Interviewer: The target is the CheW-like domain of the sensor histidine kinase CheAY from Helicobacter pylori: IIQALLVGVQEEYYAIPLSSVLETVRISQDEIYTVDGKSVLRLRDEVLSLVRLSDIFKVDAILESNSDVYVVIIGLADQKIGVIVDYLIGQEEVVIKSLGYYLKNTRGIAGATVRGDGKITLIVDVGAMMDMAKS

The starting nanobody, numbered sequentially along its chain, is: AVQLQASGGGFVQPGGSLRLSCAASGFTVSNYNMNWFRQAPGKEREFVSEIIFGDGSTYYADSVKGRFTISRDNSKNTVYLQMNSLRAEDTATYYCAKGDFRSGGGGRYDYWGQGTQVTVSS

In silico complex, binder last:
């Protein structure tokens, strides 16, 4: 059982271990800049790399948004990135379960659990996910 | 079971003030993003305000910025919306909502409750 931040992209829910979450923010899209083809956010005298969770896990994102976006700032060791998500749900306890052979071949995922509405929540392996985001 | 009970609406003259309350049960409000939305007759549901779990950062629709203030009282598990300088266009049913929810009103949602009516008229 761990404390996790629940987030979502389209029909997919993800749980990010809360120990890796430094902060969550809601920003205007015009606060996102592009440097050398990569999205960045200026936050309190820092420049953070931004990636979309949908791009990391190769899922379709919601395409229409004239509203603000949610960014989850994730840290492991001395590395930080901002991850853009479609939904920022909140903090919940989750139980990590291995779902066998199929999930062993999914990079960036440590396990899964089933929500009360029958939907699957994918538990993120933060180190692997951050490595995937560098590509 | 998750329940959200919005209250505090009423009839008020332009320029007046009201404070709405959203009492929650079945979950801890400080662990989730909490929102206020409103819907006037014949219009789509409109985002009003959000308070983010954790540090409690607050966000507002441009139409209410500077006039409305969202807050929470964790000891009462309740979220508030202080509405000042009310205008006729603020007339609507106001709803509070818990997590599972996109900013801007277009995402997934959890429970909304029945809402509370605010009427601003001379």
């Amino acid at each position: 059982i761990i404390q996790a931040l629940l987030v979502g992209v389209q029909e997919e829910y993800y749980a990010i271990p809360l120990s890796s979450v430094l902060e969550t923010v809601r920003i205007s899209q015009d606060e996102i800049y592009t440097v050398d083809g990569k999205s960045v956010l200026r936050l309190r005298d820092e420049v953070l790399s931004l990636v979309r969770l949908s791009d990391i896990f190769k899922v379709d994102a919601i395409l229409e948004s004239n509203s603000d976006v949610y960014v989850v700032i994730i840290g492991l060791a001395d590395q930080k990135i901002g991850v853009i998500v479609d939904y920022l749900i909140g903090q919940e306890e989750v139980v990590i379960k291995s779902l066998g052979y199929y999930l062993k071949n999914t990079r960036g995922i440590a396990g899964a659990t089933v929500r009360g509405d029958g939907k699957i929540t994918l538990i993120v392996d933060v180190g692997a996910m951050m490595d995937m985001a560098k590509s | 079971a998750v329940q959200l009970q919005a209250s505090g609406g009423g009839f008020v003259q332009p320029g007046g003030s009201l404070r709405l309350s959203c009492a929650a049960s079945g979950f801890t409000v400080s662990n989730y993003n909490m929102n206020w939305f409103r819907q006037a007759p014949g219009k789509e549901r409109e985002f009003v305000s959000e308070i983010i779990f954790g540090d409690g950062s607050t966000y507002y629709a441009d139409s209410v910025k500077g006039r409305f203030t969202i807050s929470r009282d964790n000891s009462k598990n309740t979220v508030y919306l202080q509405m000042n300088s009310l205008r006729a266009e603020d007339t609507a049913t106001y709803y509070c909502a818990k997590g599972d929810f996109r900013s801007g009103g277009g995402g997934r949602y959890d429970y909304w409750g029945q809402g509370t009516q605010v009427t601003v008229s001379s």

Designer: All structures and binding effects here are computed predictions, and experiments might show something different.

Interviewer: What does E50→W + R108→F do to the nanobody?

Designer: The pair is predicted to weaken binding, so it is dropped. Charged residues in CDR2 and CDR3 become aromatic, but neither this variant nor the starting design has a reliable pose, so contacts cannot explain the result.

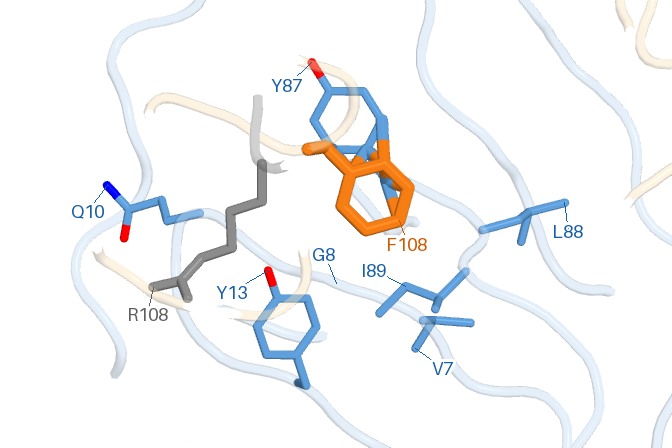
R108→F near target Y13, Y87 and I89, with the old side chain gray, the new one orange and target residues blue. Only one of the repeated predictions is pictured each time, with dashes for its possible hydrogen bonds; the text counts only contacts that most of the models share.

Interviewer: What about D100→Y in CDR3?

Designer: That variant is also expected to be a weaker binder than the start. With a ring replacing the acid, the nanobody's placement remains too uncertain to interpret.

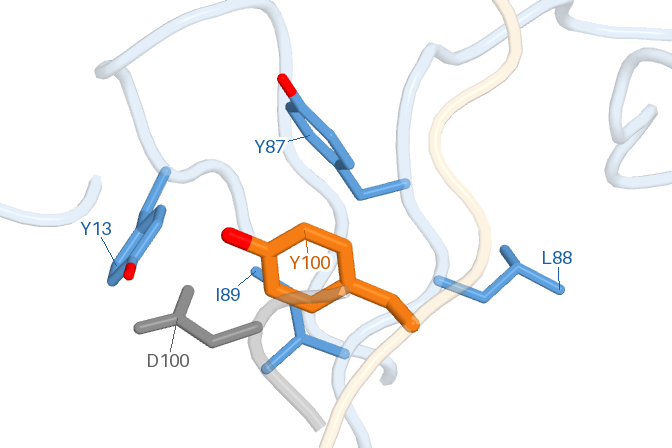
D100→Y near target Y13, Y87 and I89, with the old binder laid onto the new pose.

Interviewer: And Y59→E in CDR2?

Designer: Trading this aromatic residue for an acid is predicted to weaken binding. Again there is no dependable pose to suggest why, and the starting design stays.

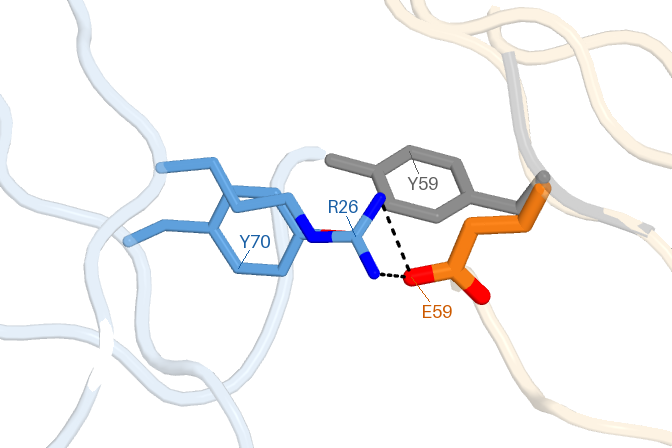
Y59→E beside target R26 and Y70.

Interviewer: What happens with G99→P in CDR3?

Designer: It is predicted to strengthen binding greatly, giving the best design so far. A credible pose appears, with P99 resting against target I89. Proline restricts a backbone that glycine leaves flexible, so it may hold the loop in a suitable shape while supplying a nonpolar contact.

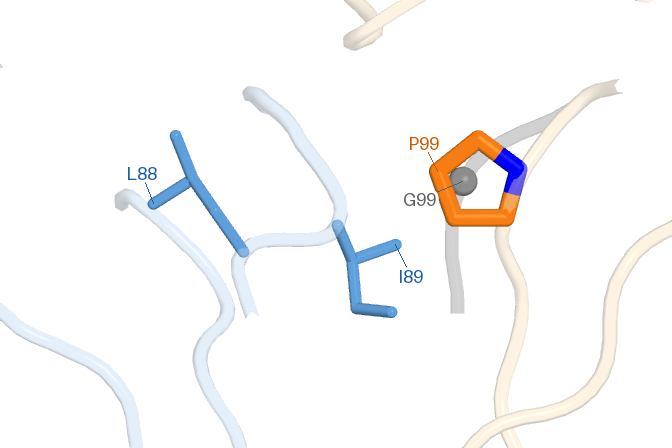
G99→P beside target L88 and I89.

Interviewer: With P99 in place, how does F101→Y fare?

Designer: Predicted binding is about the same, so F101 stays. This CDR3 phenylalanine lies against target L6, V7, Y13, Y87, I89 and R115. Tyrosine adds hydrogen bonds to target R115 and T121 but leaves V7 and Y87, and binder D100 loses its salt bridge to target R115. The gains and losses may cancel.

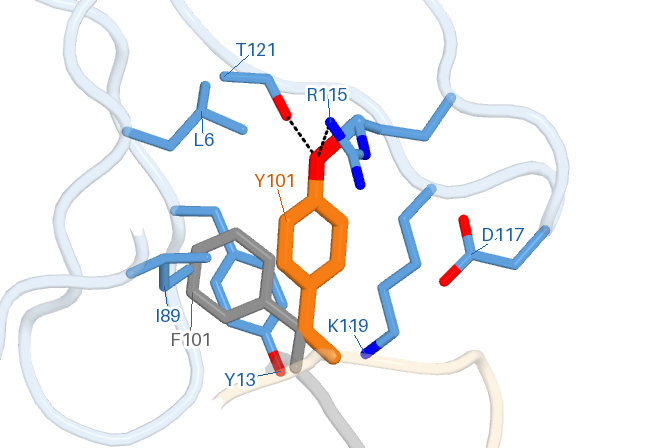
F101→Y among target L6, Y13, I89, R115 and T121.

Interviewer: What does N35→D do in CDR1?

Designer: It is expected to leave binding essentially unchanged and is not kept. Neither the amide nor the acid makes a lasting contact with the target, which may be why the added charge matters little.

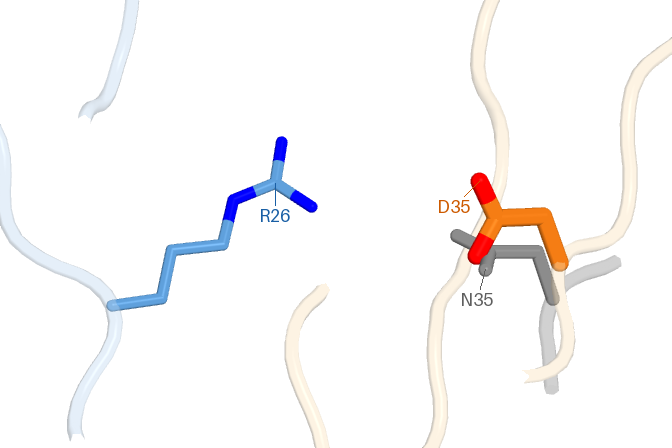
N35→D with target R26.

Interviewer: How about G107→R in CDR3?

Designer: The variant is expected to be a weaker binder, and G107 stays. Glycine only grazes the target, whereas arginine lies against target I62 and Y87. However, binder D100 loses its salt bridge to target R115, and the backbone of binder R102 loses its hydrogen bond to target Y13. Accommodating arginine may disturb the rest of the loop.

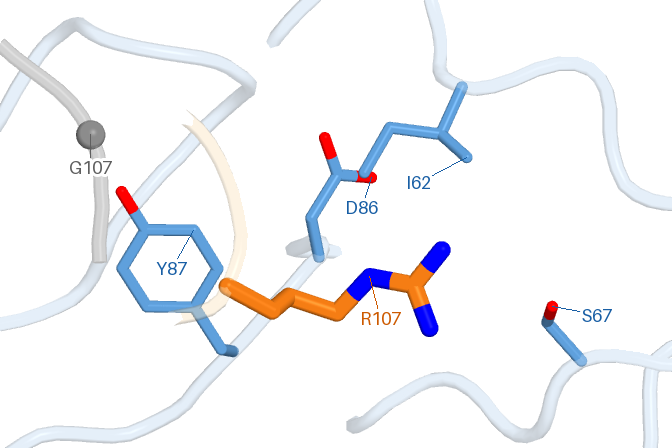
G107→R near target I62 and Y87, with the old binder laid onto the new pose.

Interviewer: And Y32→K in CDR1?

Designer: It is predicted to weaken binding and is set aside. Tyrosine covers target I89, G90 and E92 and hydrogen-bonds to E92. Lysine forms a salt bridge with that glutamate but gives up the packing, and the backbone hydrogen bond between binder N33 and target I89 disappears. The charge pair apparently cannot make up for a poorer fit along this strand.

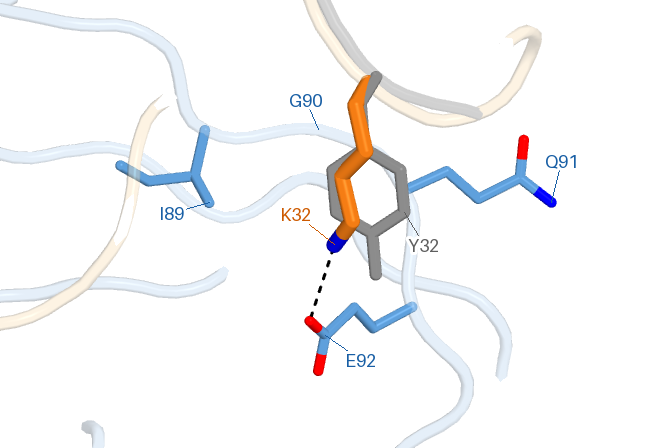
Y32→K beside target I89, G90, Q91 and E92.

Interviewer: What comes of F53→W + F101→Y?

Designer: This variant is expected to be a stronger binder and becomes the best design so far. In CDR2, tryptophan keeps phenylalanine's contacts with target L5, L18 and Q91, exchanging T24 and L88 for G90. Binder Y101 hydrogen-bonds to target T121. Since F101→Y alone changes little, the larger ring at 53 probably helps on this leucine-rich patch, though the mutations may cooperate.

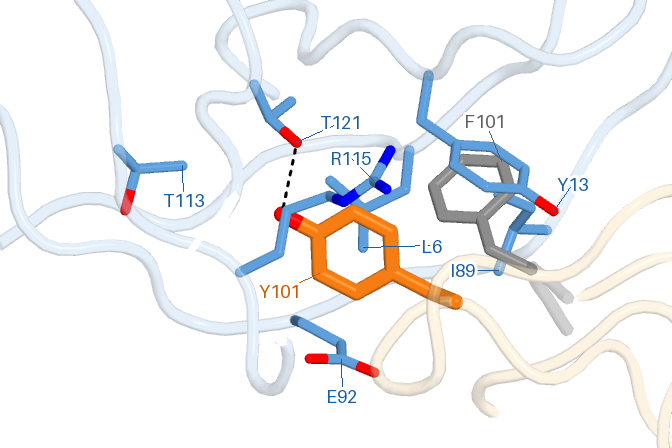
F101→Y among target L6, Y13, I89, R115 and T121.

Interviewer: From there, what does R102→L do?

Designer: It is predicted to weaken binding, so R102 remains. This CDR3 arginine has a salt bridge to target E92 and a backbone hydrogen bond to target D117. Leucine instead settles against target G8, Q10, E11, Y13 and Y87, with a backbone bond to Y13. In this design, the new contacts seem not to repay the loss.

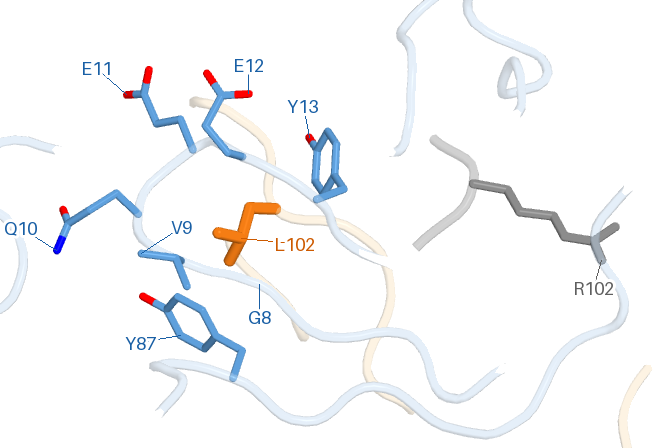
R102→L near target G8, E11, Y13 and Y87, with the old binder laid onto the new pose.

Interviewer: And next door, S103→Y?

Designer: Binding is predicted to stay about level, and the mutation is left out. Serine has no stable contact, while tyrosine leans on target D117 and K119 and bonds to D117 through its backbone. The contacts do not explain why this brings no benefit.

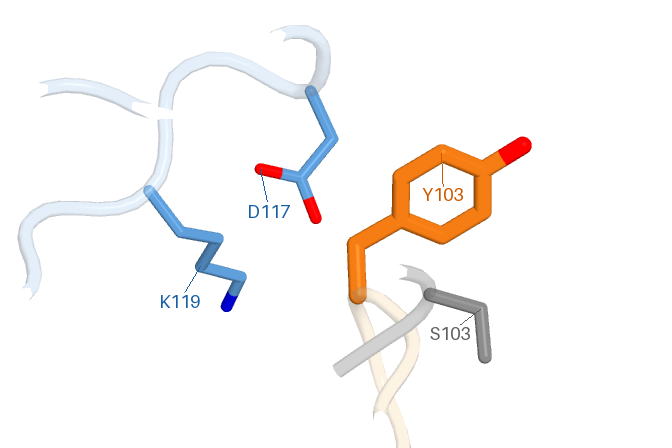
S103→Y near target D117 and K119, with the old binder laid onto the new pose.

Interviewer: What about I52→L + G106→K + G107→L?

Designer: Together they are predicted to strengthen binding slightly, and all are carried forward. Residue 52 in CDR2 only skims the target around T24 and Y70, before and after, and the new CDR3 side chains find no steady partner. Binder W53, however, now packs against target T24 and hydrogen-bonds to it. The benefit may be indirect, and this variant cannot assign it to one mutation.

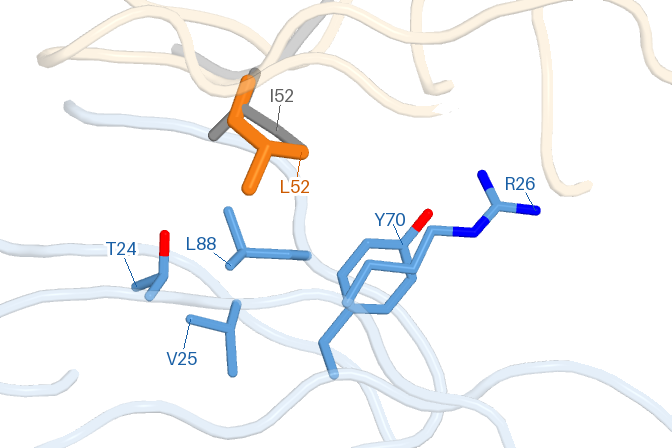
I52→L near target T24, V25, R26 and Y70.

Interviewer: What does the reversal L52→I do on its own?

Designer: It yields what is expected to be a weaker binder, so L52 stays. Isoleucine makes firmer contact with target Y70, but binder W53 loses its hydrogen bond to target T24 and bonds to Q91 instead. Leucine, which branches farther from the backbone, may let the neighboring tryptophan sit better.

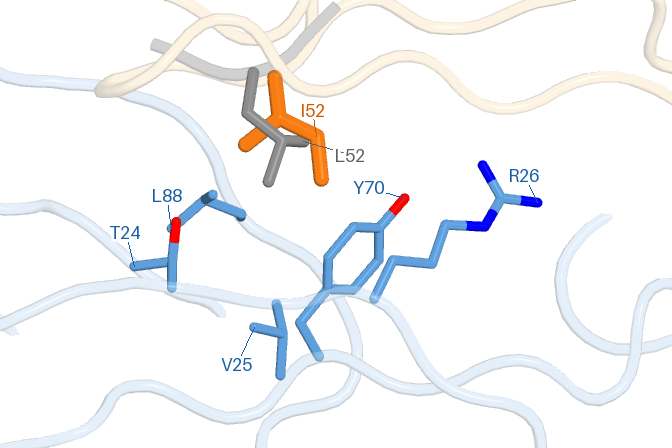
L52→I near target T24, V25, R26 and Y70.

Interviewer: How does W53→G + R102→G + K106→G turn out?

Designer: It is predicted to weaken binding severely and is discarded. No reliable pose remains. The mutations remove the tryptophan spanning target L5, L18, V21, T24, L88 and Q91, the arginine touching target D117, and a lysine with no steady contact. Losing the ring is a plausible cause, but the glycines could also loosen the loops, and these effects cannot be separated.

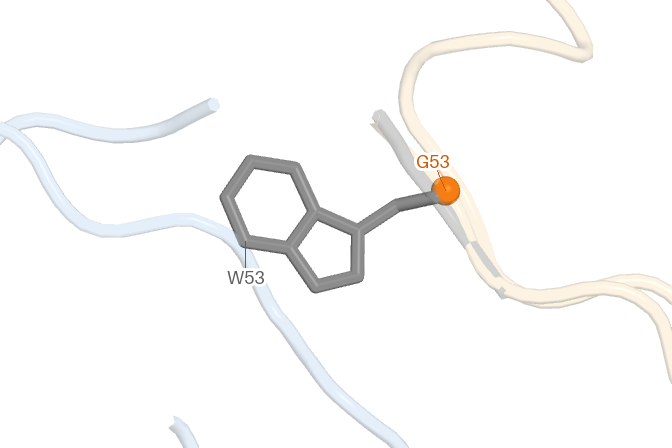
W53→G, with the old binder laid onto the new pose and no target residue close enough to draw.

Interviewer: And Y32→N + Y101→D?

Designer: Little change in binding is expected, and both tyrosines stay. Asparagine merely brushes target I89 and G90. Aspartate keeps contact with target Y13 and I89 but sits near the like charge of E92. Possibly in compensation, binder R102 forms a salt bridge with that glutamate, and the backbones of binder G104 and G105 bond to target K119 and Y13, respectively.

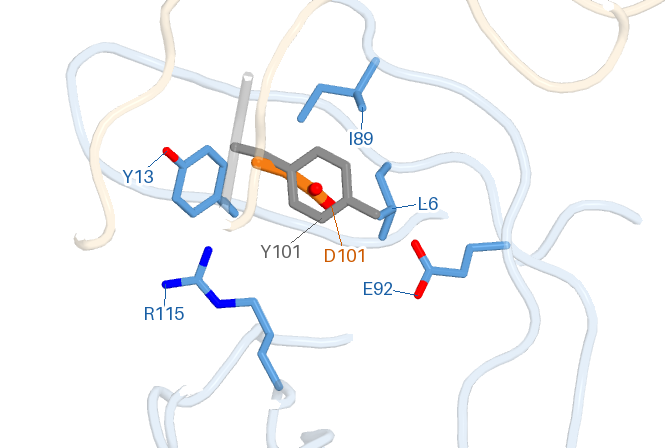
Y101→D among target Y13, I89, E92 and R115.

Interviewer: What happens with R102→I?

Designer: The variant is expected to be a stronger binder and is now the best design so far. Arginine here just rests on target D117. Isoleucine nestles against target G8, E11, Y13 and Y87, with backbone hydrogen bonds to Y13 and K119. Binder D100, G104 and G105 gain backbone bonds to target R115, E11 and Y87, respectively, although binder Y101 loses packing.

Leucine reaches much the same patch with the opposite outcome, so hydrophobicity alone is no explanation. Isoleucine's shape may matter, or the mutations adopted in between.

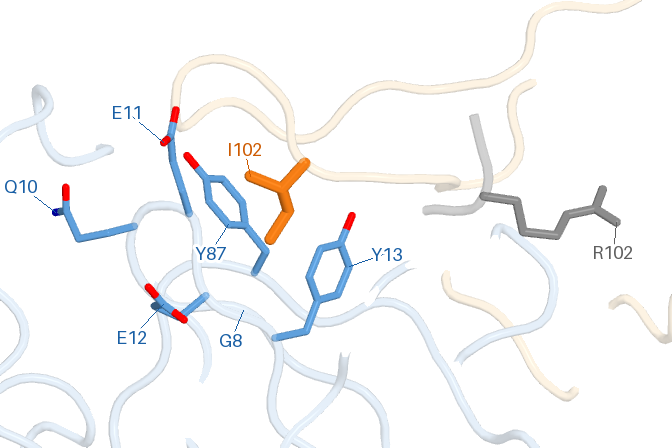
R102→I near target G8, E11, Y13 and Y87, with the old binder laid onto the new pose.

Interviewer: What about N33→M + S103→K + L107→M?

Designer: The combination is predicted to weaken binding and is not adopted. In CDR1, M33 keeps the backbone bond to target I89 and adds packing on Y70, L88 and I89, while binder positions 103 and 107 keep their partners. But binder W53 loses its hydrogen bond to target T24 and its contact with L88, and framework F47 leaves target R26. Those losses may be responsible, though no single mutation can be blamed.

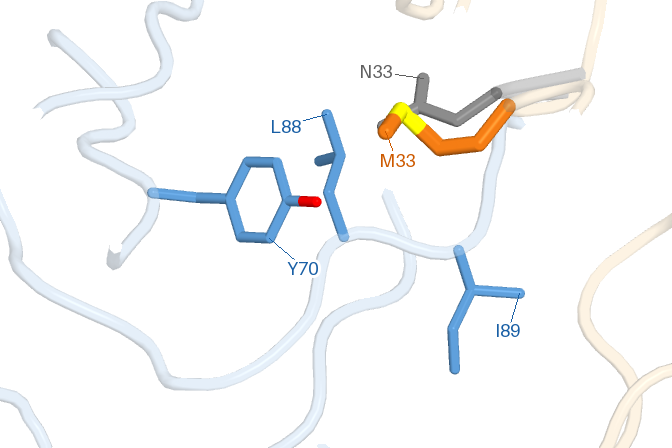
N33→M beside target Y70, L88 and I89.

Interviewer: How does Y101→F fare in this setting?

Designer: It is predicted to make no real difference to binding, so Y101 stays. Either ring now only grazes target Y13, R115 and D117. Binder D100 regains its salt bridge to target R115 while binder I102 loses its backbone bond to target K119, perhaps an even trade.

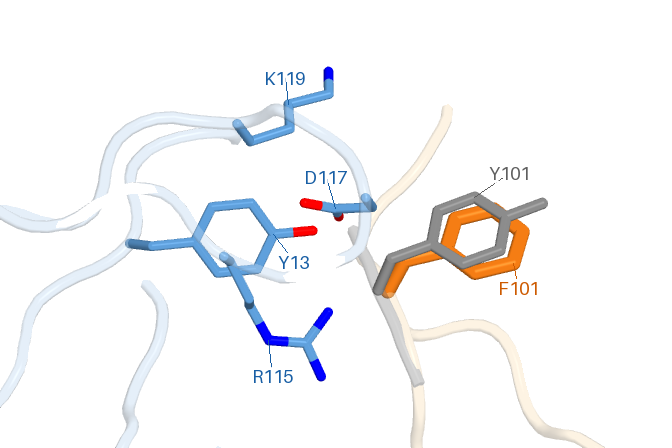
Y101→F near target Y13, R115, D117 and K119.

Interviewer: And I102→R + L107→G?

Designer: The variant is expected to bind about as well, and it is not carried forward. The pose shifts, giving up the packing of I102 and L107 around target Y87. In exchange, R102 forms a salt bridge with target E92, the G107 backbone bonds to target Y13, and binder Y101 returns to target L6, I89 and E92. CDR3 appears to have an alternative arrangement of similar merit.

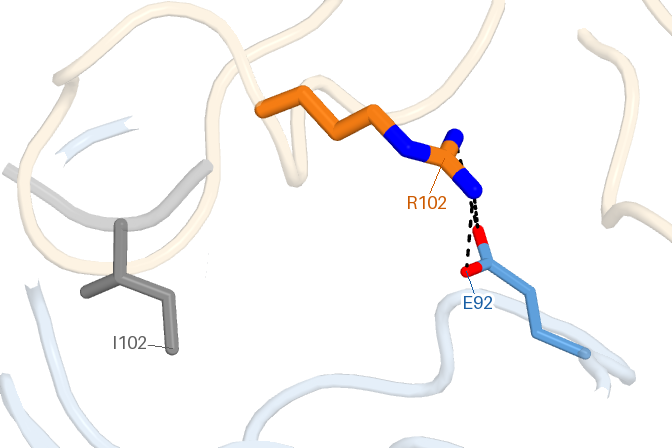
I102→R near target E92, with the old binder laid onto the new pose.

Interviewer: Which design is best overall?

Designer: It carries I52→L + F53→W + G99→P + F101→Y + R102→I + G106→K + G107→L. It is expected to be a far stronger binder than the start, with a confidently modelled interface. Its sequence is: AVQLQASGGGFVQPGGSLRLSCAASGFTVSNYNMNWFRQAPGKEREFVSEILWGDGSTYYADSVKGRFTISRDNSKNTVYLQMNSLRAEDTATYYCAKPDYISGGKLRYDYWGQGTQVTVSS

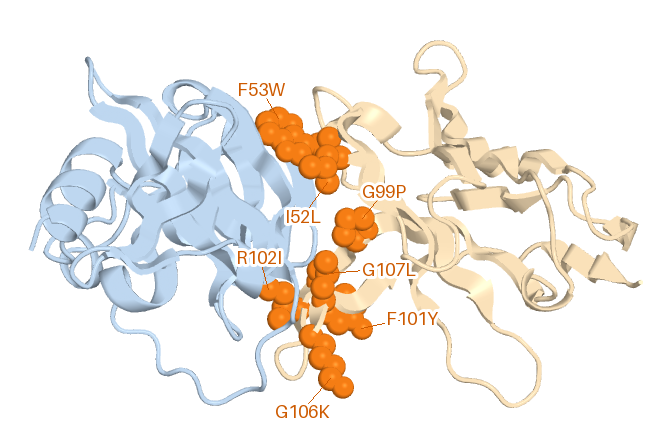
The final complex, with the target pale blue, the binder pale orange and side chains that differ from the start as orange spheres.

Interviewer: What does this target want from a binder?

Designer: The predictions favor an interface built around the target strand from Y87 to E92. Proline at binder position 99, against target I89, brings the largest gain. Binder N31 and N33 pair with the strand's backbone, and Y32 lies along it.

In CDR2, they favor a large aromatic at 53, with tryptophan covering the target's L5, L18, V21 and L88 patch and bonding to T24, and leucine over isoleucine at 52. Binder E50 forms a salt bridge with target R26, which binder F47 and Y59 also contact. In CDR3, they favor the nonpolar I102 and L107 around target Y87, supported by the loop's backbone hydrogen bonds, although arginine and glycine together do comparably well. Position 101 accepts either phenylalanine or tyrosine.

The predictions argue against lysine at 32, glutamate at 59, tyrosine at 100, arginine at 107, and stripping 53, 102 and 106 to glycine together. Leucine at 102 also fares worse where it is tried. Added packing seems worthwhile only when the surrounding loops still fit the target.